Designing an antibody Fv against a Sinorhizobium DUF1476 protein

The target was a DUF1476 domain-containing protein from Sinorhizobium, possibly just one domain of it.

Target sequence: MELTEREKALEERYILDFERSLRVRERRDSLFAGWAARALDRADATAYADEIADAGRAEAGDDDVLRKVLRDFESAGIPATREQLQEKMRALLFVAAEQLDAESTEARR

The binder was an antibody Fv, numbered here sequentially along each chain, VH and VL.

Starting sequences: VH: QVQLQQPGTELVKPGASVKLSCKASGYTFTSYNMHWVKQRPGQGLEWIGHILAFDGWTNYNEKFKRMATLTVDKSSSTAYMQLSSLTSEDSAVYYCARGRLSSGKGADYWGQGTSVTVSS VL: EIQMTQTTSSLSASLGDRVTISCRASQDSDFGPNWYQQKPDGTVKLLIYYTNKLASGVPSRFSGSGSGTDYSLTISNLEQEDIATYFCQQISNGLVTFGGGTKLEIK

Predicted complex (target, then binder):
């Protein structure tokens, strides 16, 4: 009834990959919130980031974030489509991954 | 104090391109978006698109997406619209207009417009 | 796609009159229309935003109202300088749409 060393290593890698994917998405949402707050000229960018984080924790996740930002943009008179905001989020996912990788390398030092 | 300065006229041959300028002054350029609007003689206003000055993010009216390109030069506080493959139907006055992003106040200051004439 | 209709393309009135210009949206909107004035020389100004909020520097004789799909711009005590074409404007689904305009002339 013992797990092999290989099976333990694979399980640990899966857990680390999953945890990284969550941190990458949280970073992406933070970057997206900062960008959107600037486009909205929000005086309290931290408050807007909290609103985005709350939307991202809801049932639909990314869909809830997109709907919120789209509504906020339309309310502010900023023309935007859901598709273009989604493209922005997608681009920021790669930026988030690069930042976290750089931070992990720096922390090992 | 807010001013959007546009050249008065542009003469262009059919099939050519033109790059229209809109020089902003009297405000923080990167805190606003810039809209571009077309008006044919005796007709109403048509929205072409807008650009966020701080990072160049754009949205276009699909009708104009294949012929119009919006850019900004933050160092000179100038917005540009390039129009390509011009025909006589593109003869019009083209306005730039500043939008206040956070306030929802629409386009609160307009340039005087550039009259583009496309002639053979 | 939202369409903005101004059924009255031209309107004549006397100095001092109260004038109402109508605008109908093809769909309900959460964020009512803006109104713009275009003078005969081509100069464009924002008058009203969010249905009824007066833009900076605009005389109080201008007002806006409406809800749902039906909106209007009202000019009280009409003055000579109010000769212009008036446009309503809405934003929906990333598209900015103008009404066809209402040209105001003074008798």
């Amino acid at each position: 009834m013992e797990l092999t060393e290989r099976e333990k290593a694979l399980e640990e890698r899966y857990i680390l990959d999953f945890e990284r994917s969550l941190r990458v998405r949280e970073r992406r949402d933070s970057l997206f919130a900062g960008w959107a707050a600037r486009a909205l000229d929000r005086a309290d960018a931290t408050a807007y980031a909290d609103e985005i984080a709350d939307a991202g924790r809801a049932e639909a996740g990314d869909d809830d974030v997109l709907r919120k930002v789209l509504r906020d943009f339309e309310s502010a008179g900023i023309p935007a489509t859901r598709e273009q905001l989604q493209e922005k989020m997608r681009a920021l996912l790669f930026v988030a991954a690069e930042q976290l990788d750089a931070e992990s390398t720096e922390a090992r030092r | 104090q807010v001013q959007l300065q546009q050249p008065g006229t542009e003469l262009v041959k059919p099939g050519a391109s033109v790059k229209l300028s809109c020089k902003a002054s009297g405000y923080t350029f990167t805190s606003y978006n810039m809209h571009w609007v077309k008006q044919r003689p005796g007709q109403g206003l048509e929205w072409i698109g807008h650009i966020l000055a701080f990072d160049g993010w754009t949205n276009y009216n699909e009708k104009f997406k294949r012929m119009a390109t919006l850019t900004v030069d933050k160092s000179s506080s100038t917005a540009y619209m390039q129009l390509s493959s011009l025909t006589s139907e593109d003869s019009a006055v083209y306005y730039c207009a500043r939008g206040r992003l956070s306030s929802g106040k629409g386009a609160d200051y307009w340039g005087q417009g550039t009259s583009v004439t496309v002639s053979s | 796609e939202i369409q903005m209709t101004q059924t009255t393309s031209s309107l004549s009135a006397s100095l001092g009159d109260r004038v109402t210009i109508s605008c109908r949206a093809s769909q309900d909107s959460d964020f009512g229309p803006n109104w713009y004035q275009q003078k005969p020389d081509g100069t464009v100004k924002l008058l009203i935003y969010y249905t009824n909020k007066l833009a900076s520097g605009v005389p109080s004789r201008f007002s806006g109202s409406g809800s749902g799909t039906d909106y209007s711009l009202t000019i009280s005590n009409l003055e000579q300088e109010d000769i212009a074409t008036y446009f309503c404007q809405q934003i929906s689904n990333g598209l900015v749409t103008f009404g066809g305009g209402t040209k105001l002339e003074i008798k």

The site on the target centred on a loop running from G77 to T81. Helices on either side contributed F73 to A76 and residues between E83 and K88, while a neighbouring stretch supplied W35, R38, A39, L40 and D41. Below, binder residues carry a VH or VL label, and unlabelled residues belong to the target.

Nothing was measured: the structures were predicted, and every effect was judged from the computed interface. Each trial was built on and compared with the baseline, the best design up to that point.

1. The first trial combined VH F54L, VL I91P and VL G94S. VH F54 had rested against W35, R38 and A39, VL I91 against G77 and P79, and VL G94 had made a backbone hydrogen bond with A80. The modelled interface deteriorated sharply, and no reliable complex emerged. Proline and the loss of glycine may have distorted CDR-L3, although removing the aromatic ring could also have contributed.

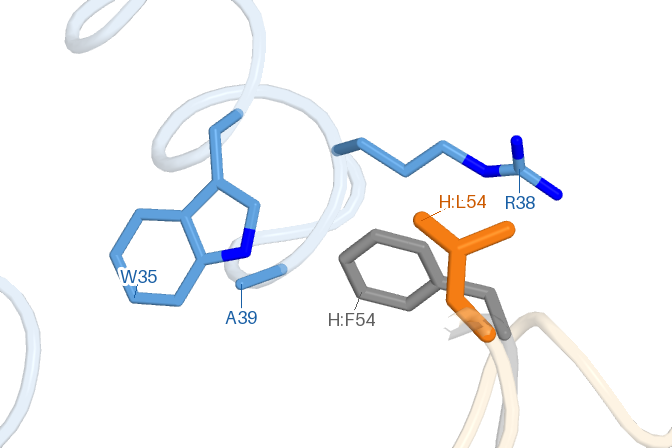
VH F54L beside W35, R38 and A39, with the old side chain gray, the new one orange and target residues blue. Throughout, dashed lines are the polar contacts of just the one model drawn; the text follows the consensus of the predictions, so the two can differ.

2. Next came VH N59V, VH L101I and VL V96L. VH N59 had hydrogen-bonded to Q84, VH L101 had touched A39 and I78, and VL V96 had lain against P79. Predicted binding was improved, and all three substitutions entered the baseline. VH V59 still met Q84, without the hydrogen bond, and VL L96 stayed on P79. VH I101 shifted to A76, while VH G104 lost its backbone bond to that residue. Better nonpolar packing may have outweighed the lost bonds, but no single substitution could be credited.

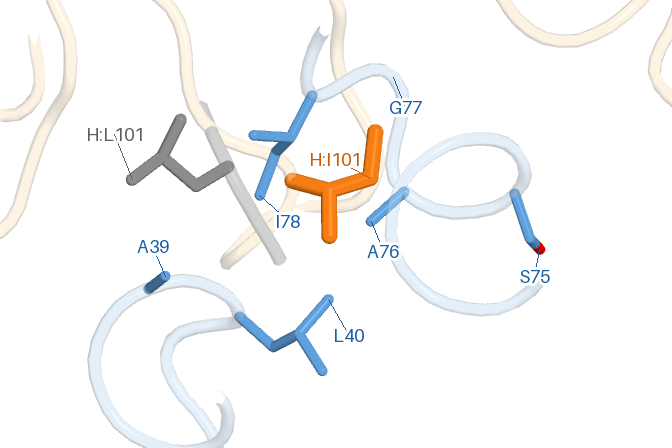
VH L101I with A39, A76 and I78.

3. VH N33Q and VL S92T enlarged two residues that had only grazed P79 and E74, respectively. Predicted affinity was far lower, and the Fv could not be placed with confidence. Such light contacts did not explain the loss; perhaps these residues helped shape their loops.

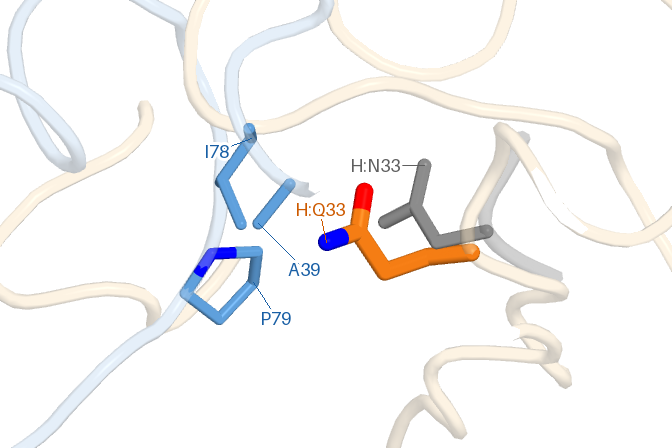
VH N33Q near A39, I78 and P79.

4. This trial made VH F54Y, VL F31L and VL S92H. VH F54 had covered W35, R38 and A39, VL F31 had lain along R71, E74 and S75, and VL S92 had brushed E74. The variant was predicted to bind more weakly. VH Y54 gained hydrogen bonds to W35 but left A39, VL L31 kept only S75, and VL H92 remained peripheral. VH I101 reached A39 and the VH G104 bond returned, yet these gains apparently did not offset the packing lost at the two phenylalanine positions.

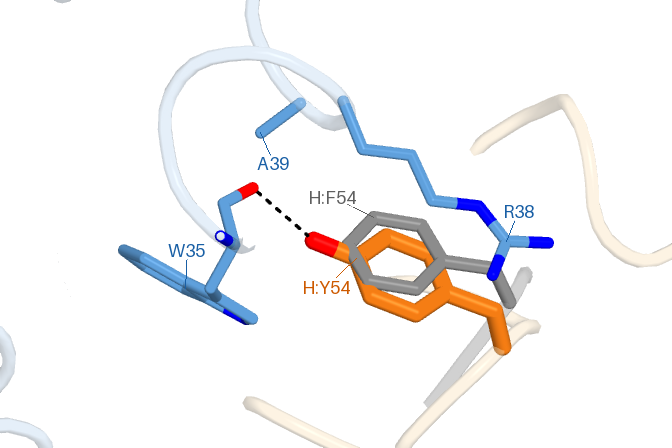
VH F54Y with W35, R38 and A39.

5. Three substitutions fell in CDR-L3: VL I91W, VL N93H and VL L96I. VL I91 had contacted G77 and P79, VL L96 had contacted P79, and VL N93 had skimmed E74, A80 and T81. Predicted binding was greatly reduced, with no trustworthy arrangement of the partners. Tryptophan may have been too bulky for the space beside P79, though it was not tested alone.

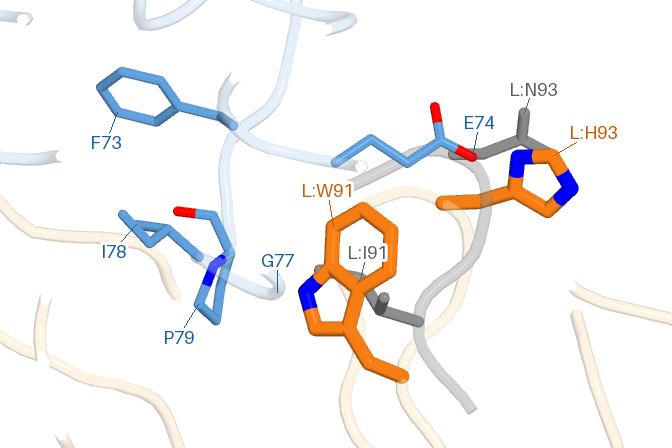
VL I91W and VL N93H beside E74, G77 and P79.

6. VH I101T was paired with VL F31Y, at residues that had touched A76 and the R71, E74 and S75 patch, respectively. The modelled interface improved, and both substitutions were carried forward. VH T101 hydrogen-bonded to the A39 backbone and sat against I78, plausibly because threonine offers both a hydroxyl and a methyl group. VL Y31 moved onto A76 and G77. Nearby, VL S29 and the VL D30 backbone gained hydrogen bonds to E74, although VL D30 gave up its salt bridge with R71 and lay near the like charge of E74. Either substitution could have driven the gain.

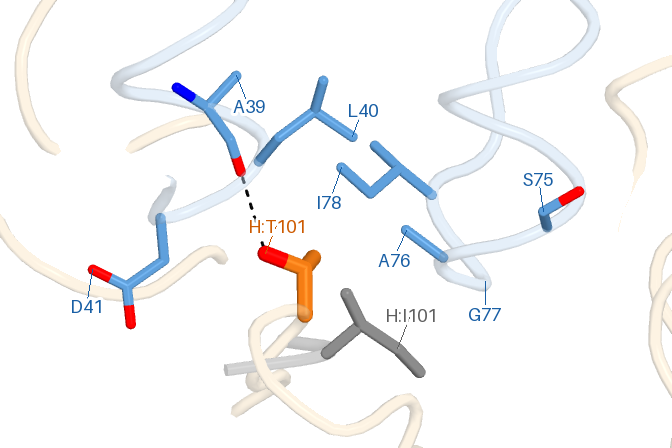
VH I101T among A39, A76 and I78.

7. VH T30N altered a residue at the fringe of R38, and VL Y31R replaced the ring lying on A76 and G77. Predicted binding was essentially unchanged, so the baseline stood. VH N30 remained marginal, and VL R31 retained G77. The bonds from VL S29 and VL D30 to E74 disappeared, as did the VH W57 contact with K88, suggesting that none was essential.

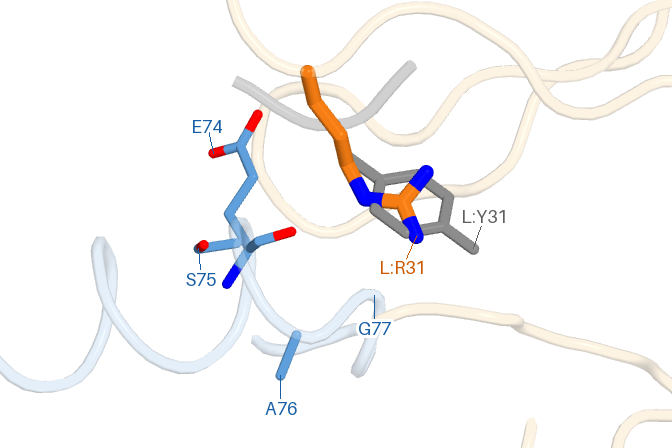
VL Y31R near A76 and G77.

8. Here the substitutions were VH V59I and VH T101R. The valine had touched P79 and Q84, while the threonine had bridged the A39 backbone and I78. Predicted affinity was lower. VH I59 added contact with A80, and VH R101 formed a salt bridge with D41 and a hydrogen bond to the R38 backbone. However, the arginine left I78 and approached the positive charge of R38, while VH W57 lost its hold on K88 and the Q84 backbone. Those costs probably exceeded the value of the salt bridge.

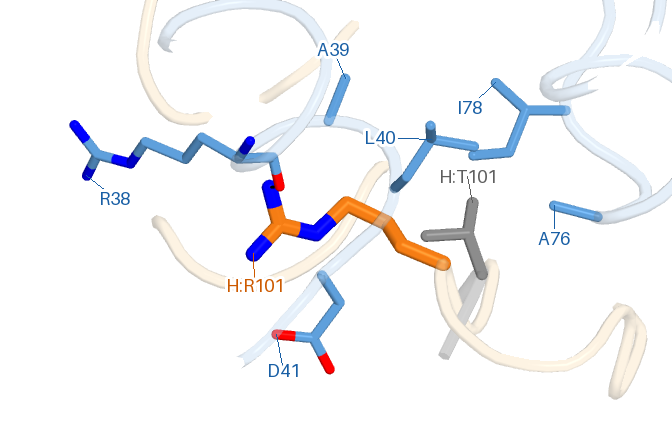
VH T101R with R38, A39, D41 and I78.

9. VH S102Y and VL G94D changed two small hydrogen-bonding residues: the serine had engaged D41, and the glycine backbone A80. The design was predicted to bind much more weakly, and its placement was uncertain. Either close approach may have lacked room for a larger side chain.

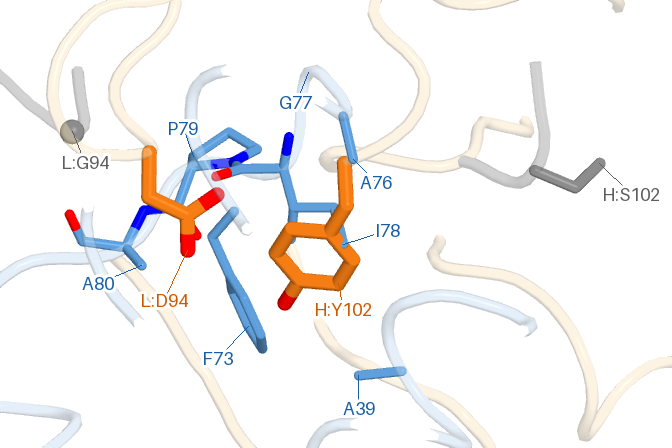
VH S102Y and VL G94D, shown with A39, P79 and A80.

10. VH L52G came with VL N93L and VL L95V. VH L52 had leaned on W35, the VL N93 backbone had bonded to E74, and VL L95 had scarcely reached T81. Predicted affinity fell steeply, leaving no dependable model of the complex. Glycine would have removed packing against W35 and could have loosened CDR-H2, but the VL changes might also have mattered.

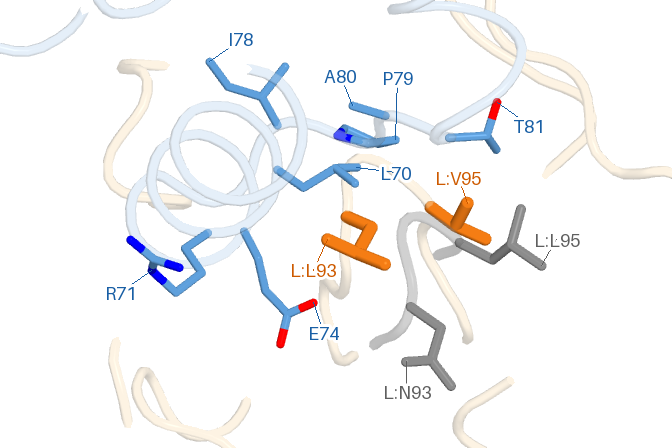
VL N93L and VL L95V near E74, A80 and T81.

11. The next set was VH L52P, VH T101S and VL S29A. The original residues had contacted W35, A39 and I78, and E74, respectively. The modelled interface deteriorated so much that no convincing docking remained. Serine kept the hydroxyl of threonine, and the VL S29 bond had seemed dispensable in trial 7, so proline in CDR-H2 was the likeliest cause, though an unproven one.

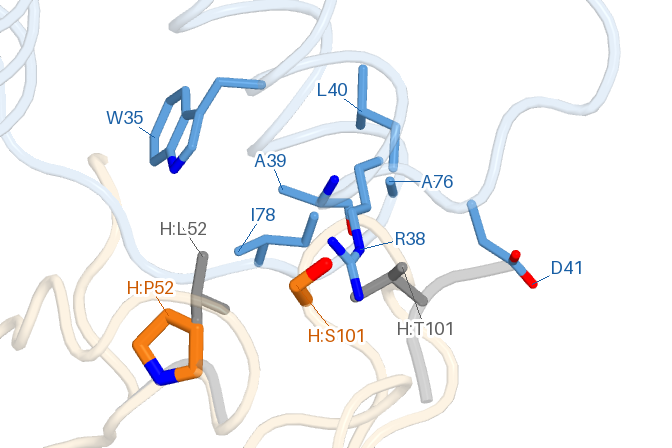
VH T101S and VH L52P with W35, A39 and I78.

12. VH F54N and VH W57K exchanged two aromatic residues for polar ones. VH F54 had covered W35, R38 and A39. VH W57 had nestled among W35, F73, A80, Q84, L85 and K88, and hydrogen-bonded to the Q84 backbone. A large drop in predicted binding followed, with no settled orientation. Neither replacement was likely to cover this largely nonpolar surface, and lysine may also have been repelled by K88.

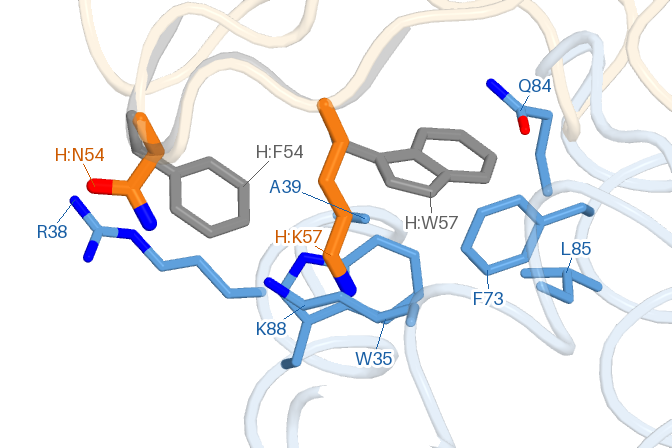
VH W57K and VH F54N beside W35, F73, L85 and K88.

13. VH F54Y returned, now with VH D55W and VH S102V. Beside the phenylalanine's patch on W35, R38 and A39, VH D55 had made a hydrogen bond to W35 and a salt bridge with K88; VH S102 had bonded to D41. Predicted affinity was much lower, and the complex was poorly defined. Since the tyrosine had allowed docking in trial 4, the lost polar pairings or the added tryptophan bulk seemed more likely causes.

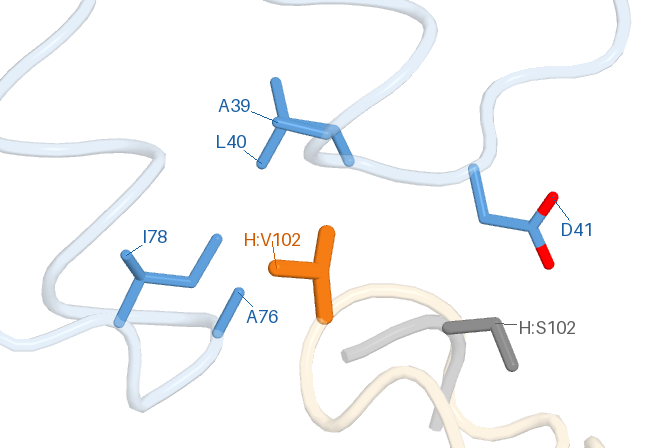
VH S102V near A39, L40 and D41.

14. Leucine went into two positions, through VH S102L and VL Y31L. The serine had bonded to D41, and the tyrosine had rested on A76 and G77. Predicted binding was strongly reduced. VH L102 found no stable partner, VL L31 merely skimmed S75 to G77, and the bonds to E74 from VL S29, VL D30 and VL N93 vanished. Leucine cannot donate a side-chain hydrogen bond to D41, which probably added to the cost of the loosened VL contacts.

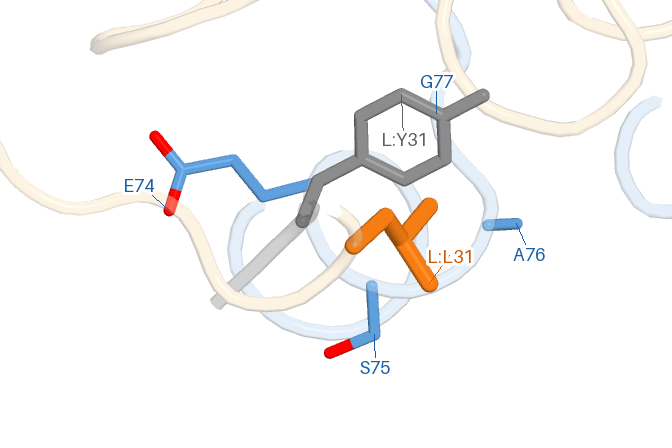
VL Y31L alongside E74, S75, A76 and G77.

15. VH W57F was combined with VH T101L. The tryptophan had spanned the surface between W35, F73 and the Q84 to K88 helix, while the threonine had held A39 and I78. This variant was predicted to bind more weakly. VH F57 kept W35, A80, Q84 and L85 but lost F73, K88 and the hydrogen bond. VH L101 made only glancing contacts, and VH L52 slipped off W35. Both replacements lacked a side-chain hydrogen-bond donor, which, with the smaller ring, may explain the decline.

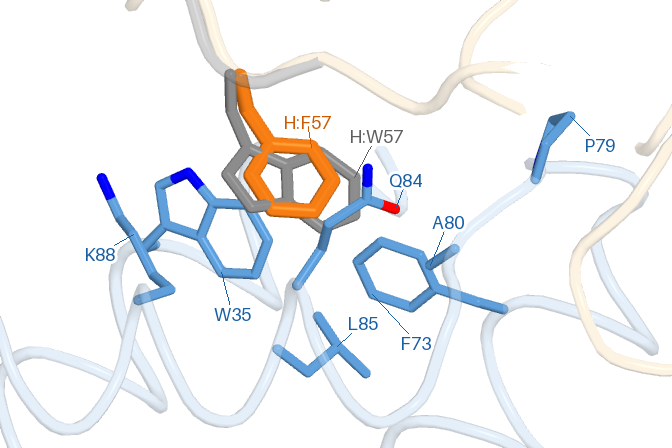
VH W57F among W35, F73, Q84, L85 and K88.

16. VH D55Q and VH T101Y changed the aspartate paired with W35 and K88 and the threonine lodged against A39 and I78. The modelled interface deteriorated severely, and no credible complex was found. Neutral glutamine could not preserve the salt bridge, and tyrosine may have crowded the threonine's niche.

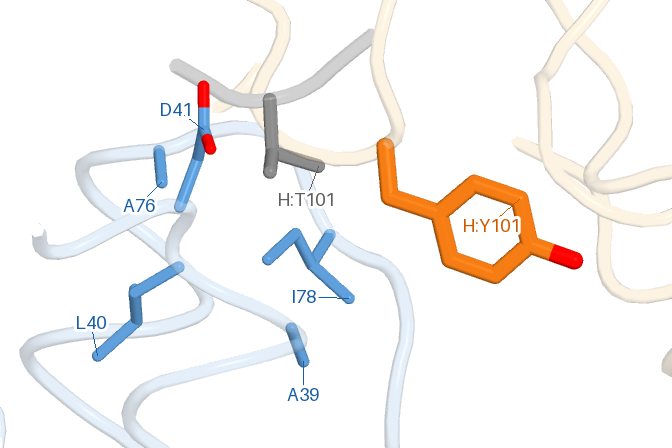
VH T101Y with A39, D41 and I78.

17. VH L52K and VH F54V both replaced neighbours of W35, the phenylalanine having also touched R38 and A39. Predicted affinity dropped a long way, and the binding mode was unresolved. A charge beside W35 and a much shorter side chain plausibly dismantled this hydrophobic cluster.

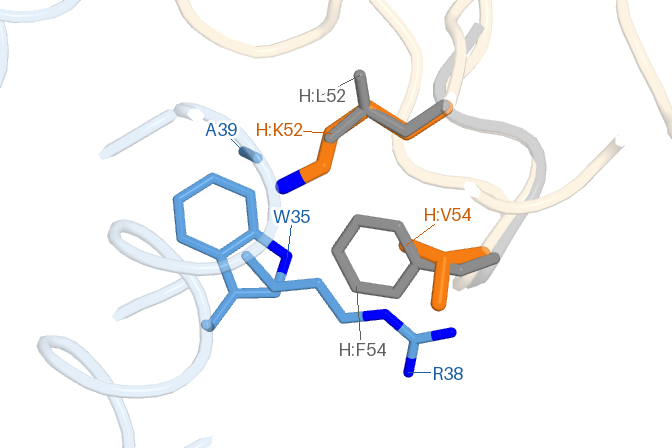
VH L52K and VH F54V near W35, R38 and A39.

18. VH F54W enlarged the ring on W35, R38 and A39, while VL I91T put a polar residue where isoleucine had met G77 and P79. Predicted binding was reduced. VH W54 kept R38 and A39 but lost W35, and VL T91 retained both partners. VH T101 left I78, and the VL S29 and VL D30 bonds to E74 went too. The larger ring probably fitted less well, and threonine may have offered P79 a poorer nonpolar surface.

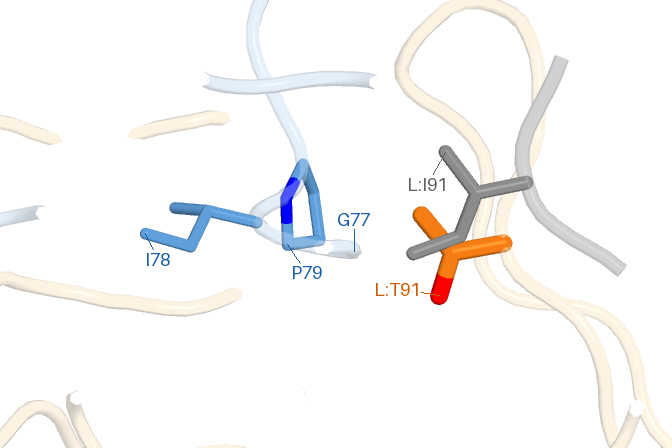
VL I91T beside G77, I78 and P79.

The best design overall came from trial 6. It differed from the start by VH N59V, VH L101T, VL F31Y and VL V96L, had a confidently modelled interface, and was predicted to bind much more tightly.

Final sequences: VH: QVQLQQPGTELVKPGASVKLSCKASGYTFTSYNMHWVKQRPGQGLEWIGHILAFDGWTVYNEKFKRMATLTVDKSSSTAYMQLSSLTSEDSAVYYCARGRTSSGKGADYWGQGTSVTVSS VL: EIQMTQTTSSLSASLGDRVTISCRASQDSDYGPNWYQQKPDGTVKLLIYYTNKLASGVPSRFSGSGSGTDYSLTISNLEQEDIATYFCQQISNGLLTFGGGTKLEIK

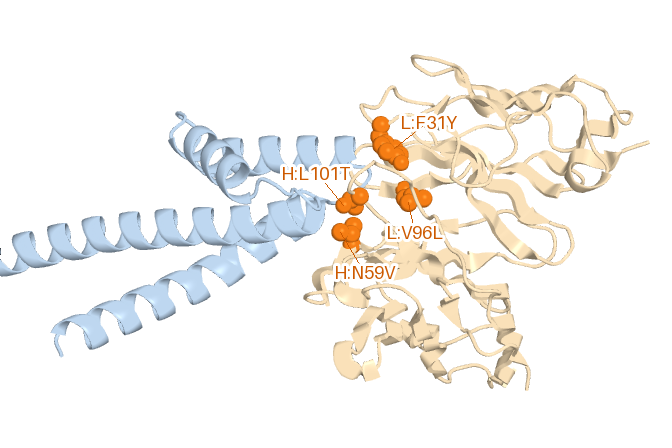
The whole final complex, with the target pale blue, the binder pale orange and side chains changed from the start as orange spheres.

What did this target want from a binder? Because substitutions came in groups, the preferences at single positions remained inferences. The predictions favored a largely nonpolar cradle for P79, built from VH H35, W47, H50 and V59 with VL I91 and L96. Backbone hydrogen bonds secured it, from VH H50 to P79 and from VL G94 to A80. Around W35 they favored leucine at VH 52, phenylalanine at VH 54 and tryptophan at VH 57, with aspartate at VH 55 pairing with W35 and K88. Near A39 and D41 they favored small hydroxyl-bearing residues, threonine at VH 101 and serine at VH 102. VL 31 carried tyrosine, although arginine appeared tolerable and both leucine variants fared worse.

The predictions argued against stripping the hydrophobic cluster around W35, removing the charge at VH 55, adding bulk at VH 101, VH 102 or beside P79, and putting proline into the contacting loops. They also cautioned against chasing individual bonds: a salt bridge to D41 and the restored VH G104 bond to A76 both appeared in designs predicted to bind more weakly.